Engineer: The target is a PqqD family protein from Streptomyces: MRRAFRKRRRKGTRDDVNIVIEAGVTAGIAEDGALTLLSPQGAPHFYAPEASAMWIALRQHGGDVRAAAAVLGSAWNADVSAVHRLLHGQVADWQRAGLVKASPEPAHAS

The starting binder is a nanobody: QVQLQESGGGLVQAGGSLRLSCAASGTTYRIDASGWYRQAPGKEREFVATINYGGRTNYADSVKGRFTISRDNAKNTVYLQMNSLKPEDTAVYYCAVFVDDPINTQYWGQGTQVTVSS

Here is the predicted structure of the unmutated complex.
Amino acid sequence: MRRAFRKRRRKGTRDDVNIVIEAGVTAGIAEDGALTLLSPQGAPHFYAPEASAMWIALRQHGGDVRAAAAVLGSAWNADVSAVHRLLHGQVADWQRAGLVKASPEPAHAS
Amino acid sequence: QVQLQESGGGLVQAGGSLRLSCAASGTTYRIDASGWYRQAPGKEREFVATINYGGRTNYADSVKGRFTISRDNAKNTVYLQMNSLKPEDTAVYYCAVFVDDPINTQYWGQGTQVTVSS
């Protein structure tokens, strides 16, 4: 439950979205850091290296957008709220492309 | 570490055919997808065709009906059959391979020149 587990940030404990990769999506990160995502039908989508970092962070944190934003904020020495907005925008873009979907279940962070 | 060996490019007259091959070696990880991309002088690299692990294919509109991507899993080789070639198909063609390693590495071939004369 929310009230107990995130005591120290009863802040907006809301709007955290857990992201699941659509079955059959293929990811590829090239040497230059560029990200390519192939839809389940094989259609390619190309992204700049910042998207690769977001993809990796989400994957490493079980699709937990908030946790990914925190890690990226630290790695980029950037304001976590700004990173969270950026990540949310990227996730929305991936959702529109059929590459990821929002999970109704909480993230299984480990 | 992954090595991609591209072959099959060259000079051909308009209306002719070529078959490109790209053999992958140097990995024990599964290849999740393979594809072909091309770059003409002064233009951005563009998508041509992909084939995913399940065998689903996708093509750029400009090559649909003329090009066919296929794969031989036993040889870790992807092919591009190019029929009814046009001068507009002139480009360096690059193989791309998507490896299911811990970081989802994508590898590019060195490219092979295809030149279609009118």
């Amino acid at each position: 439950m929310r009230r107990a587990f995130r005591k120290r940030r009863r802040k907006g404990t809301r709007d955290d979205v857990n992201i699941v990769i659509e079955a059959g999506v293929t990811a590829g990160i090239a040497e230059d850091g560029a990200l390519t995502l192939l839809s389940p039908q094989g259609a390619p989508h190309f992204y700049a290296p910042e998207a690769s970092a977001m993809w990796i962070a989400l994957r490493q944190h079980g699709g937990d957008v908030r946790a990914a934003a925190a890690v990226l904020g630290s790695a980029w020495n950037a304001d976590v709220s700004a990173v969270h907005r950026l990540l949310h925008g990227q996730v929305a873009d991936w959702q529109r492309a059929g590459l990821v979907k929002a999970s109704p279940e909480p993230a299984h962070a480990s | 570490q992954v090595q991609l060996q591209e072959s099959g490019g060259g000079l051909v007259q308009a209306g002719g055919s070529l078959r490109l091959s790209c053999a992958a070696s140097g990995t024990t990880y599964r290849i999740d997808a393979s594809g072909w991309y091309r770059q003409a002088p002064g233009k951005e690299r563009e998508f041509v065709a992909t084939i995913n692990y399940g065998g689903r294919t996708n093509y750029a509109d400009s090559v649909k009906g003329r090009f066919t991507i296929s794969r031989d899993n036993a040889k870790n080789t992807v092919y591009l059959q190019m029929n009814s070639l046009k001068p507009e198909d002139t480009a360096v063609y690059y193989c791309a391979v998507f490896v299911d390693d811990p970081i989802n590495t994508q590898y590019w071939g060195q490219g092979t020149q295809v030149t279609v004369s009118s």

Where do they meet?

Analyst: Mainly on the target's strands. Every structure and change in binding here is predicted, not measured, and numbering is sequential along each chain.

In the binder's CDR3, Asn104 and Gln106 form backbone hydrogen bonds with target Ile29, and Phe98 lies across the neighbouring strand surface. CDR2 meets the target from Leu38 to Ala43, while framework Tyr37 and Phe47 rest on target Phe46 and Pro44.

Engineer: Does the Arg56→Lys + Asn58→Phe + Phe98→Trp variant hold the target more tightly?

Analyst: Seemingly not; its predicted grip loosens. Lys56, like arginine, only grazes target Pro40 and Gln41. Phe58 adds target Gln41 and Pro44 to the asparagine's contacts, while Trp98 trades target Gly28 for Ala27. This trial cannot single out a cause.

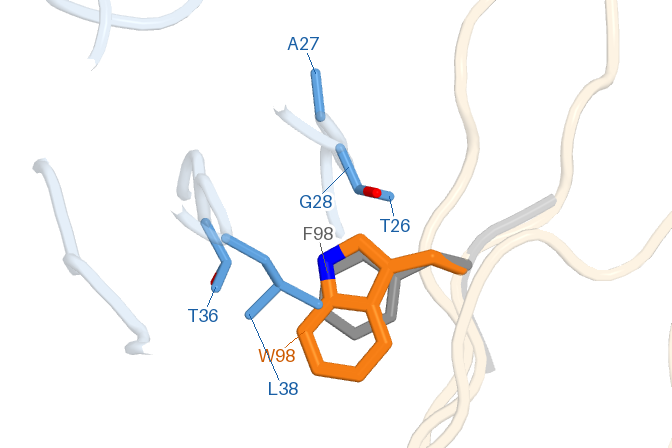
Phe98→Trp beside target Thr26, Gly28, Thr36 and Leu38, with the old side chain gray, the new orange and target residues blue. Throughout, dashed lines are the polar contacts of just the one model drawn; the discussion ignores those that don't recur across predictions.

Engineer: Does Phe98→Trp alone damage the interface?

Analyst: Yes, predicted binding suffers badly. Phe98 covers target Thr26, Gly28, Thr36 and Leu38, but the variant has no reliable placement. The larger ring may fit poorly with these binder neighbours.

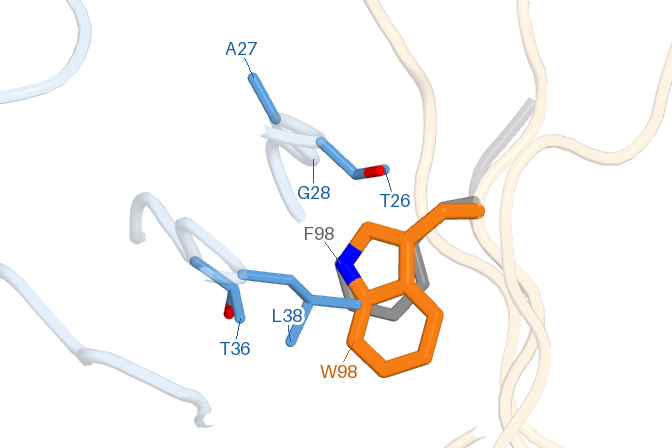
Phe98→Trp beside target Thr26, Gly28, Thr36 and Leu38.

Engineer: Does Ala33→Asn make a weaker binder?

Analyst: Yes, far weaker in the prediction, with no dependable pose. This CDR1 alanine sits against target Thr26, perhaps leaving little room for a larger, polar group.

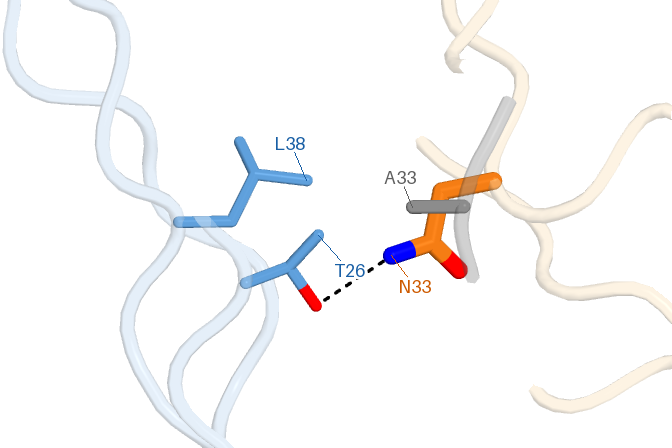
Ala33→Asn beside target Thr26 and Leu38.

Engineer: How does Asn58→Ser + Phe98→Gln + Gln106→Met affect the bound state?

Analyst: It is predicted to be greatly destabilised, with no settled arrangement. The mutations shorten a side chain against target Gly42 and Ala43, remove the aromatic ring, and replace the residue that hydrogen-bonds to target Thr36. Any could contribute.

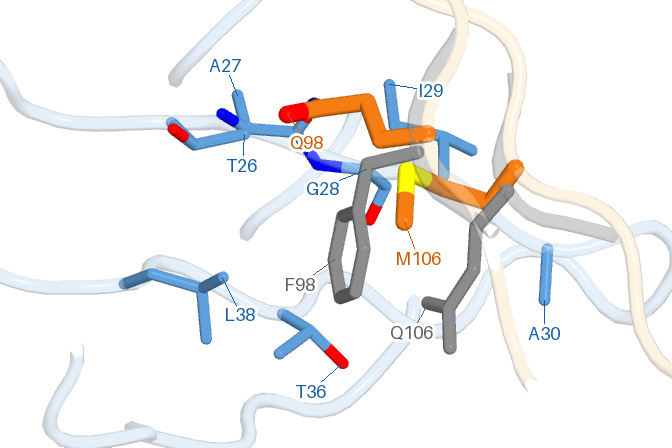
Gln106→Met and Phe98→Gln laid onto the earlier pose, near target Gly28, Ile29, Thr36 and Leu38.

Engineer: Is Phe98→Asp + Asp101→Val + Thr105→Ile worse than the current lead?

Analyst: Yes, it is expected to bind far worse, and its position is uncertain. Asp101 and Thr105 contribute little contact. Putting a charge against target Leu38 in place of a ring is plausibly costly, though that mutation is not isolated.

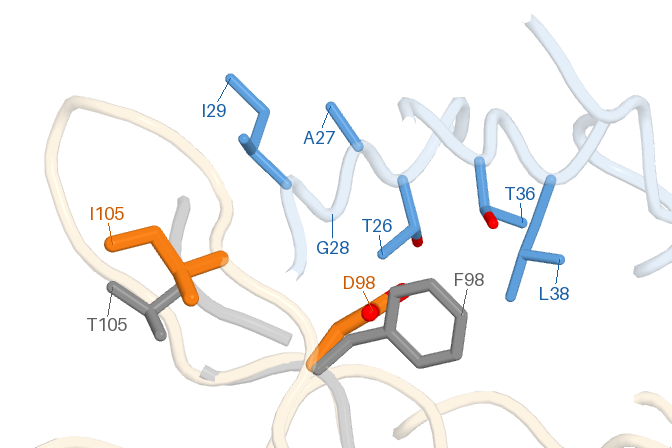
Phe98→Asp and Thr105→Ile laid onto the earlier pose, near target Thr26, Ile29, Thr36 and Leu38.

Engineer: Does Asp101→Gly tighten the hold?

Analyst: Seemingly not; the predicted grip stays similar. Neither residue steadily touches the target, so this CDR3 carboxylate looks dispensable. The starting design remains the current lead.

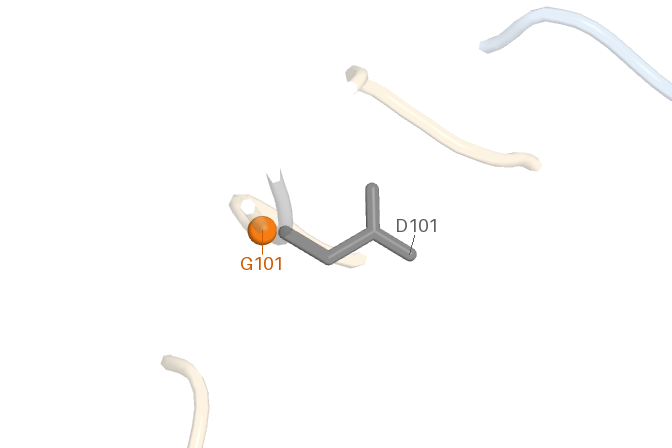
Asp101→Gly, with no target residue close enough to draw.

Engineer: Can you tell me whether Thr57→Gln + Asp101→Tyr + Pro102→Thr harms the interface?

Analyst: Yes, predicted binding suffers heavily, and no convincing pose emerges. Pro102's backbone hydrogen-bonds to target Arg59, and its rigid ring may shape CDR3 for that contact. The other two positions have little contact, but cannot be cleared.

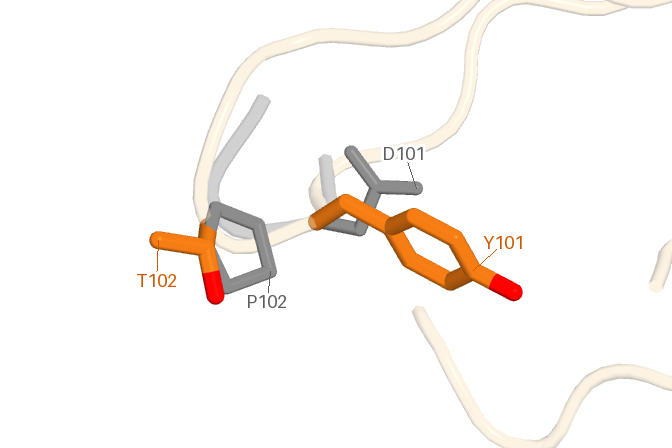
Pro102→Thr and Asp101→Tyr, with no target residue close enough to draw.

Engineer: Does Asp32→Tyr + Phe98→Asp + Ile103→Leu weaken the binder?

Analyst: Yes, it is computed to be much weaker, without a reliable placement. Asp32 only brushes target Thr26, and Ile103 target Ile29 and Arg59. Suspicion again falls on swapping the well-packed ring for a charge, without proof.

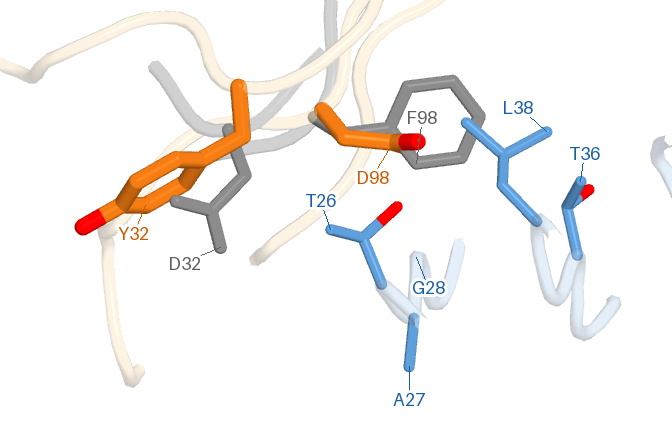
Phe98→Asp and Asp32→Tyr beside target Thr26, Gly28, Thr36 and Leu38.

Engineer: How would you characterise the effect of Thr57→His on the bound state?

Analyst: It is essentially unaltered in the prediction. Both CDR2 residues just skim target Gln41. Binder Asn52 loses its hydrogen bond to the backbone of target Pro40, apparently at little cost. The current lead stays.

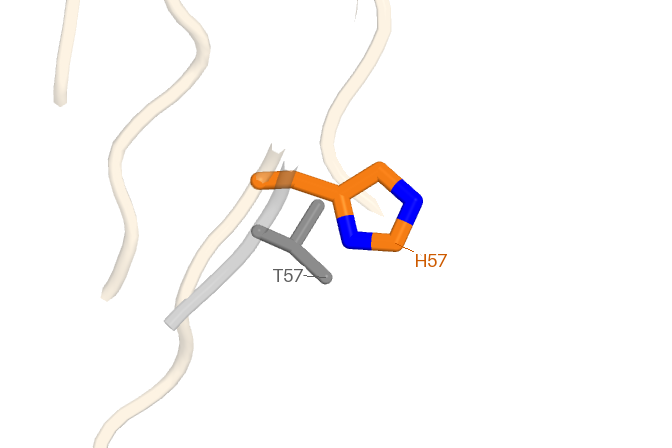
Thr57→His, with no target residue close enough to draw.

Engineer: Is the binder worse than the current lead after Thr105→Ile?

Analyst: Yes, far worse by prediction. Either residue only grazes target Ile29, though binder Ala33 loses its contact with target Thr26. The contacts do not explain so large a drop.

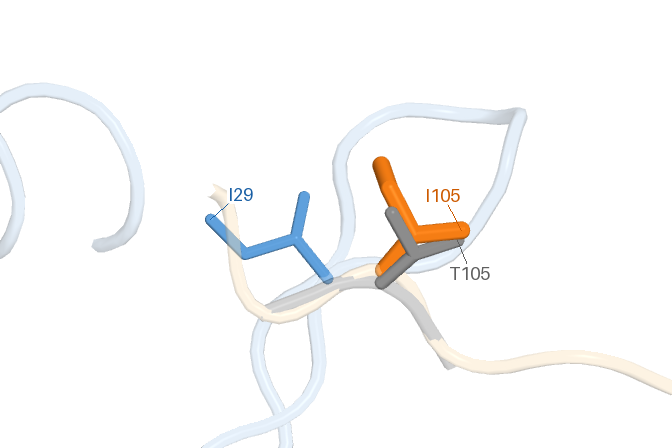
Thr105→Ile beside target Ile29.

Engineer: Does the Thr50→Trp variant grip more tightly?

Analyst: Seemingly not; its predicted grip loosens sharply, leaving no dependable pose. Thr50 in CDR2 rests on target Leu38 and hydrogen-bonds to the backbone of target Gly42. Tryptophan removes the hydroxyl and probably crowds this spot.

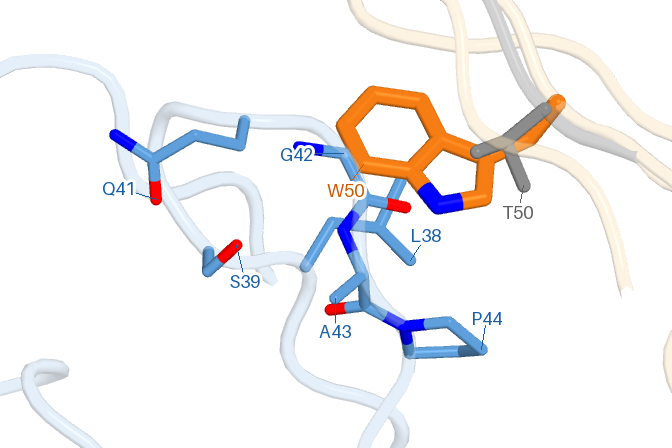
Thr50→Trp laid onto the earlier pose, near target Leu38, Gly42, Ala43 and Pro44.

Engineer: Does Asp32→Glu damage the interface?

Analyst: No, predicted binding holds. The longer acid still only brushes target Thr26, and binder Asn52 again loses its bond to target Pro40 without evident penalty. The starting design is still the current lead.

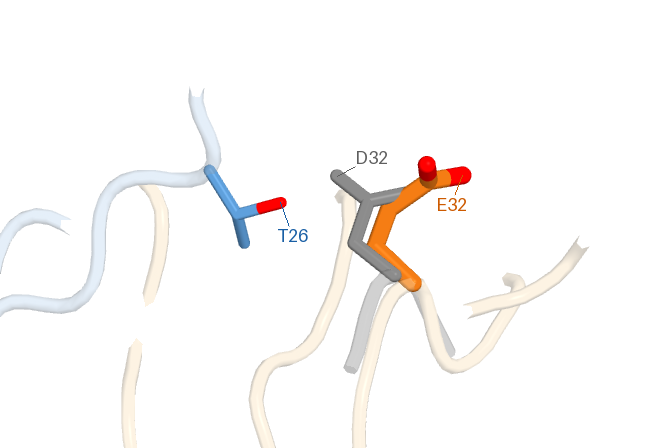
Asp32→Glu beside target Thr26.

Engineer: Does Asn58→Phe alone make a weaker binder?

Analyst: No, a far stronger one in the prediction, and it becomes the current lead. Asparagine touches target Gly42 and Ala43, whereas the ring spans Gln41 through Pro44. Glycine, alanine and proline offer exposed backbone and small nonpolar surfaces, which probably suit a flat aromatic face.

Binder Phe98 also gains target Ala27, while the Ala33 contact and Asn52 hydrogen bond disappear. The first trial's loss therefore seems to come from the mutations accompanying Phe58.

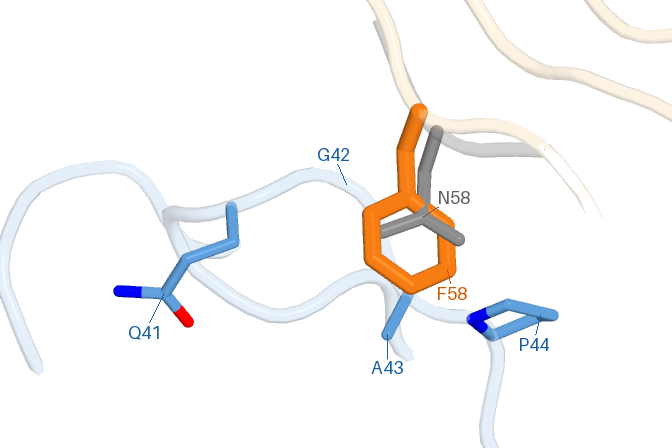
Asn58→Phe beside target Gln41, Gly42, Ala43 and Pro44.

Engineer: What does Phe98→Trp + Asp100→Gly + Gln106→Leu do to the bound state?

Analyst: It is predicted to be stabilised, and all three join Phe58 in the current lead. Trp98 gives up target Ala27 and Gly28, keeps Thr26, Thr36 and Leu38, and gains a hydrogen bond to Thr36's backbone. Leu106 loses glutamine's bond to target Thr36 but covers Gly28, Ile29 and Ala30, keeping the backbone pairing. Position 100 has no steady contact either way.

Leucine plausibly suits that nonpolar stretch, but no mutation can take sole credit. Since tryptophan alone fares badly in the starting design, its effect evidently depends on context.

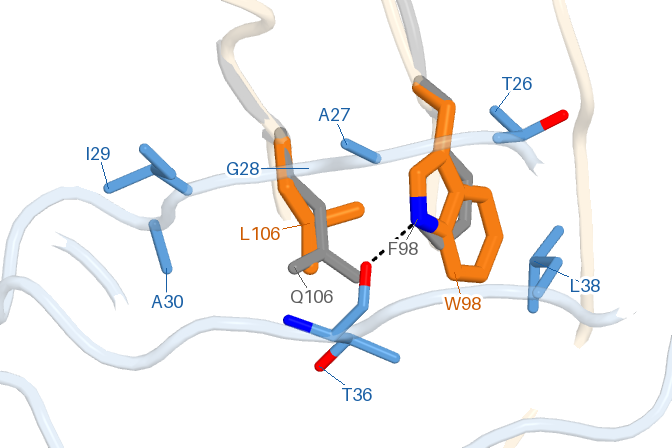
Phe98→Trp and Gln106→Leu beside target Thr26, Gly28, Ile29, Ala30, Thr36 and Leu38.

Engineer: Is Thr50→Ile + Thr105→Val + Leu106→Ile worse than the current lead?

Analyst: Yes, it is expected to bind far worse, with no settled pose. Both threonines lose their hydroxyls, including the likely partner of target Gly42, and position 106 branches closer to the backbone. Their effects cannot be separated.

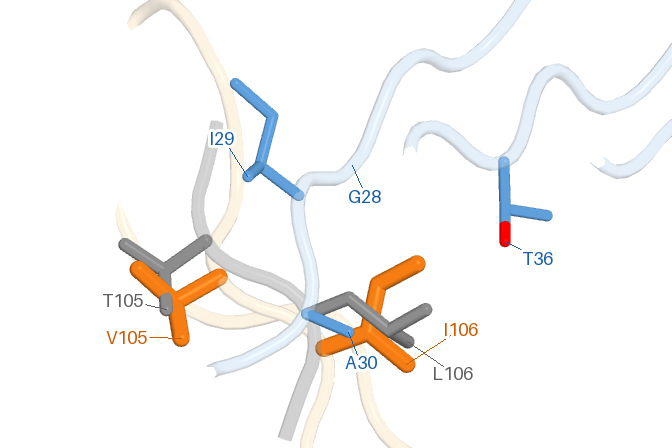
Leu106→Ile and Thr105→Val beside target Gly28, Ile29, Ala30 and Thr36.

Engineer: Does Leu106→Asn give a tighter hold?

Analyst: Seemingly not; the predicted grip is far looser and the placement uncertain. Asparagine probably offers neither leucine's nonpolar cover of target Gly28 to Ala30 nor glutamine's reach to target Thr36.

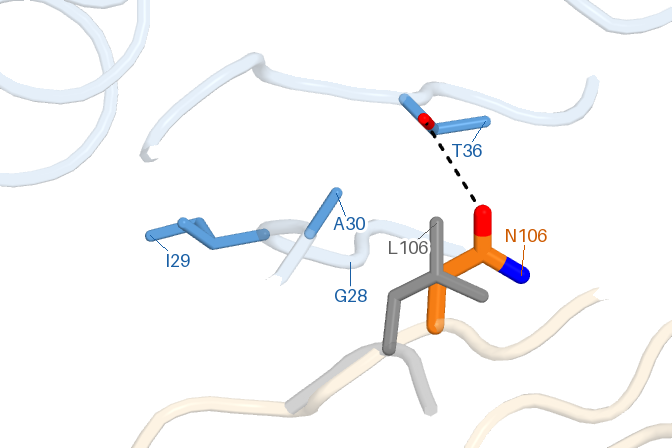
Leu106→Asn beside target Gly28, Ile29, Ala30 and Thr36.

Engineer: Would Gly100→Asp + Ile103→Val + Leu106→Ile harm the interface?

Analyst: Yes, predicted binding suffers severely, with no convincing pose. Leu106 is the only one of the three that packs firmly, so isoleucine's shape is suspect. The other mutations could also alter how CDR3 folds.

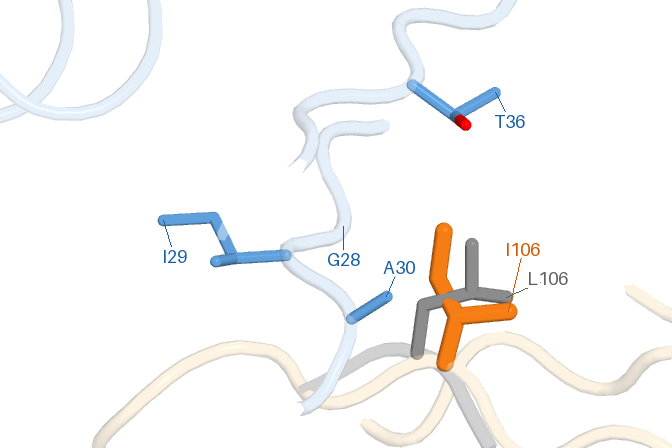
Leu106→Ile beside target Gly28, Ile29, Ala30 and Thr36.

Engineer: Does Thr50→His + Phe58→Val + Trp98→Lys weaken the binder?

Analyst: Yes, it is modelled as far weaker and cannot be placed reliably. It removes the hydroxyl near target Gly42 and both aromatic rings, and brings a charge toward target Leu38. Any of these could matter.

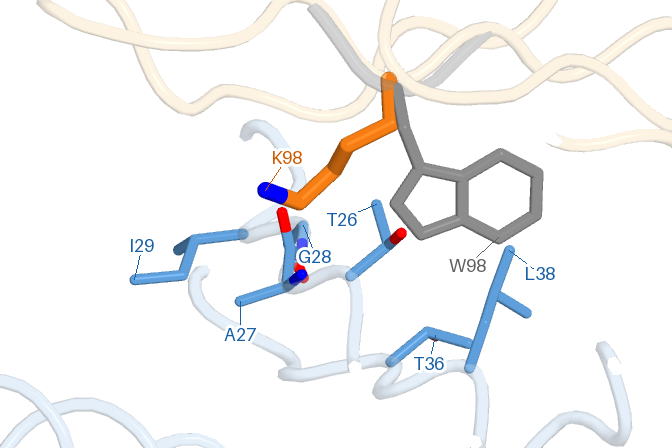
Trp98→Lys laid onto the earlier pose, near target Thr26, Gly28, Thr36 and Leu38.

Engineer: How does Phe58→Tyr affect the bound state?

Analyst: It is predicted to be about unaltered. Tyrosine covers the same target stretch, Gln41 to Pro44, suggesting that the ring matters and the hydroxyl adds little. The current lead keeps Phe58.

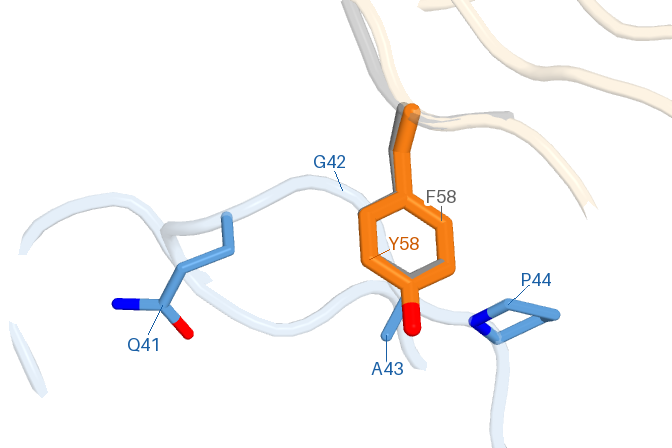
Phe58→Tyr beside target Gln41, Gly42, Ala43 and Pro44.

Engineer: Which design is best overall?

Analyst: The one carrying Asn58→Phe + Phe98→Trp + Asp100→Gly + Gln106→Leu, with a confidently modelled interface and far better predicted binding than the start: QVQLQESGGGLVQAGGSLRLSCAASGTTYRIDASGWYRQAPGKEREFVATINYGGRTFYADSVKGRFTISRDNAKNTVYLQMNSLKPEDTAVYYCAVWVGDPINTLYWGQGTQVTVSS

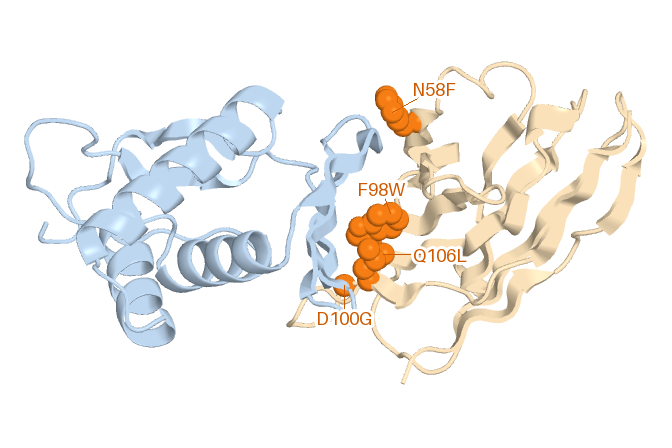
The final complex, with the target pale blue, the binder pale orange and side chains that differ from the start as orange spheres.

Engineer: What does this target want from a binder?

Analyst: The predictions favor two aromatic contacts. One is phenylalanine or tyrosine at binder position 58, over target Gln41 to Pro44. The other is at 98, over target Thr26, Thr36 and Leu38: phenylalanine, or tryptophan when accompanied by Phe58, Gly100 and Leu106.

They also favor CDR3 backbone pairing with target Ile29 through Asn104 and Leu106, with leucine's nonpolar side chain along the strand, and small, hydroxyl-bearing Thr50 near target Gly42. Binder Asn104's bond to target Arg59, Phe47's contact with target Pro44 and Arg56's with target Gln41 complete the interface, though their individual worth is not established.

The predictions argue against tryptophan at 50, asparagine at 33 or 106, and isoleucine at 105, despite that position's slight contact. Charged or small polar residues at 98 and isoleucine at 106 also look unfavorable, but only on evidence from combined mutations. Glu32, His57 and Gly101 each seem tolerated in the starting design, without predicted gain.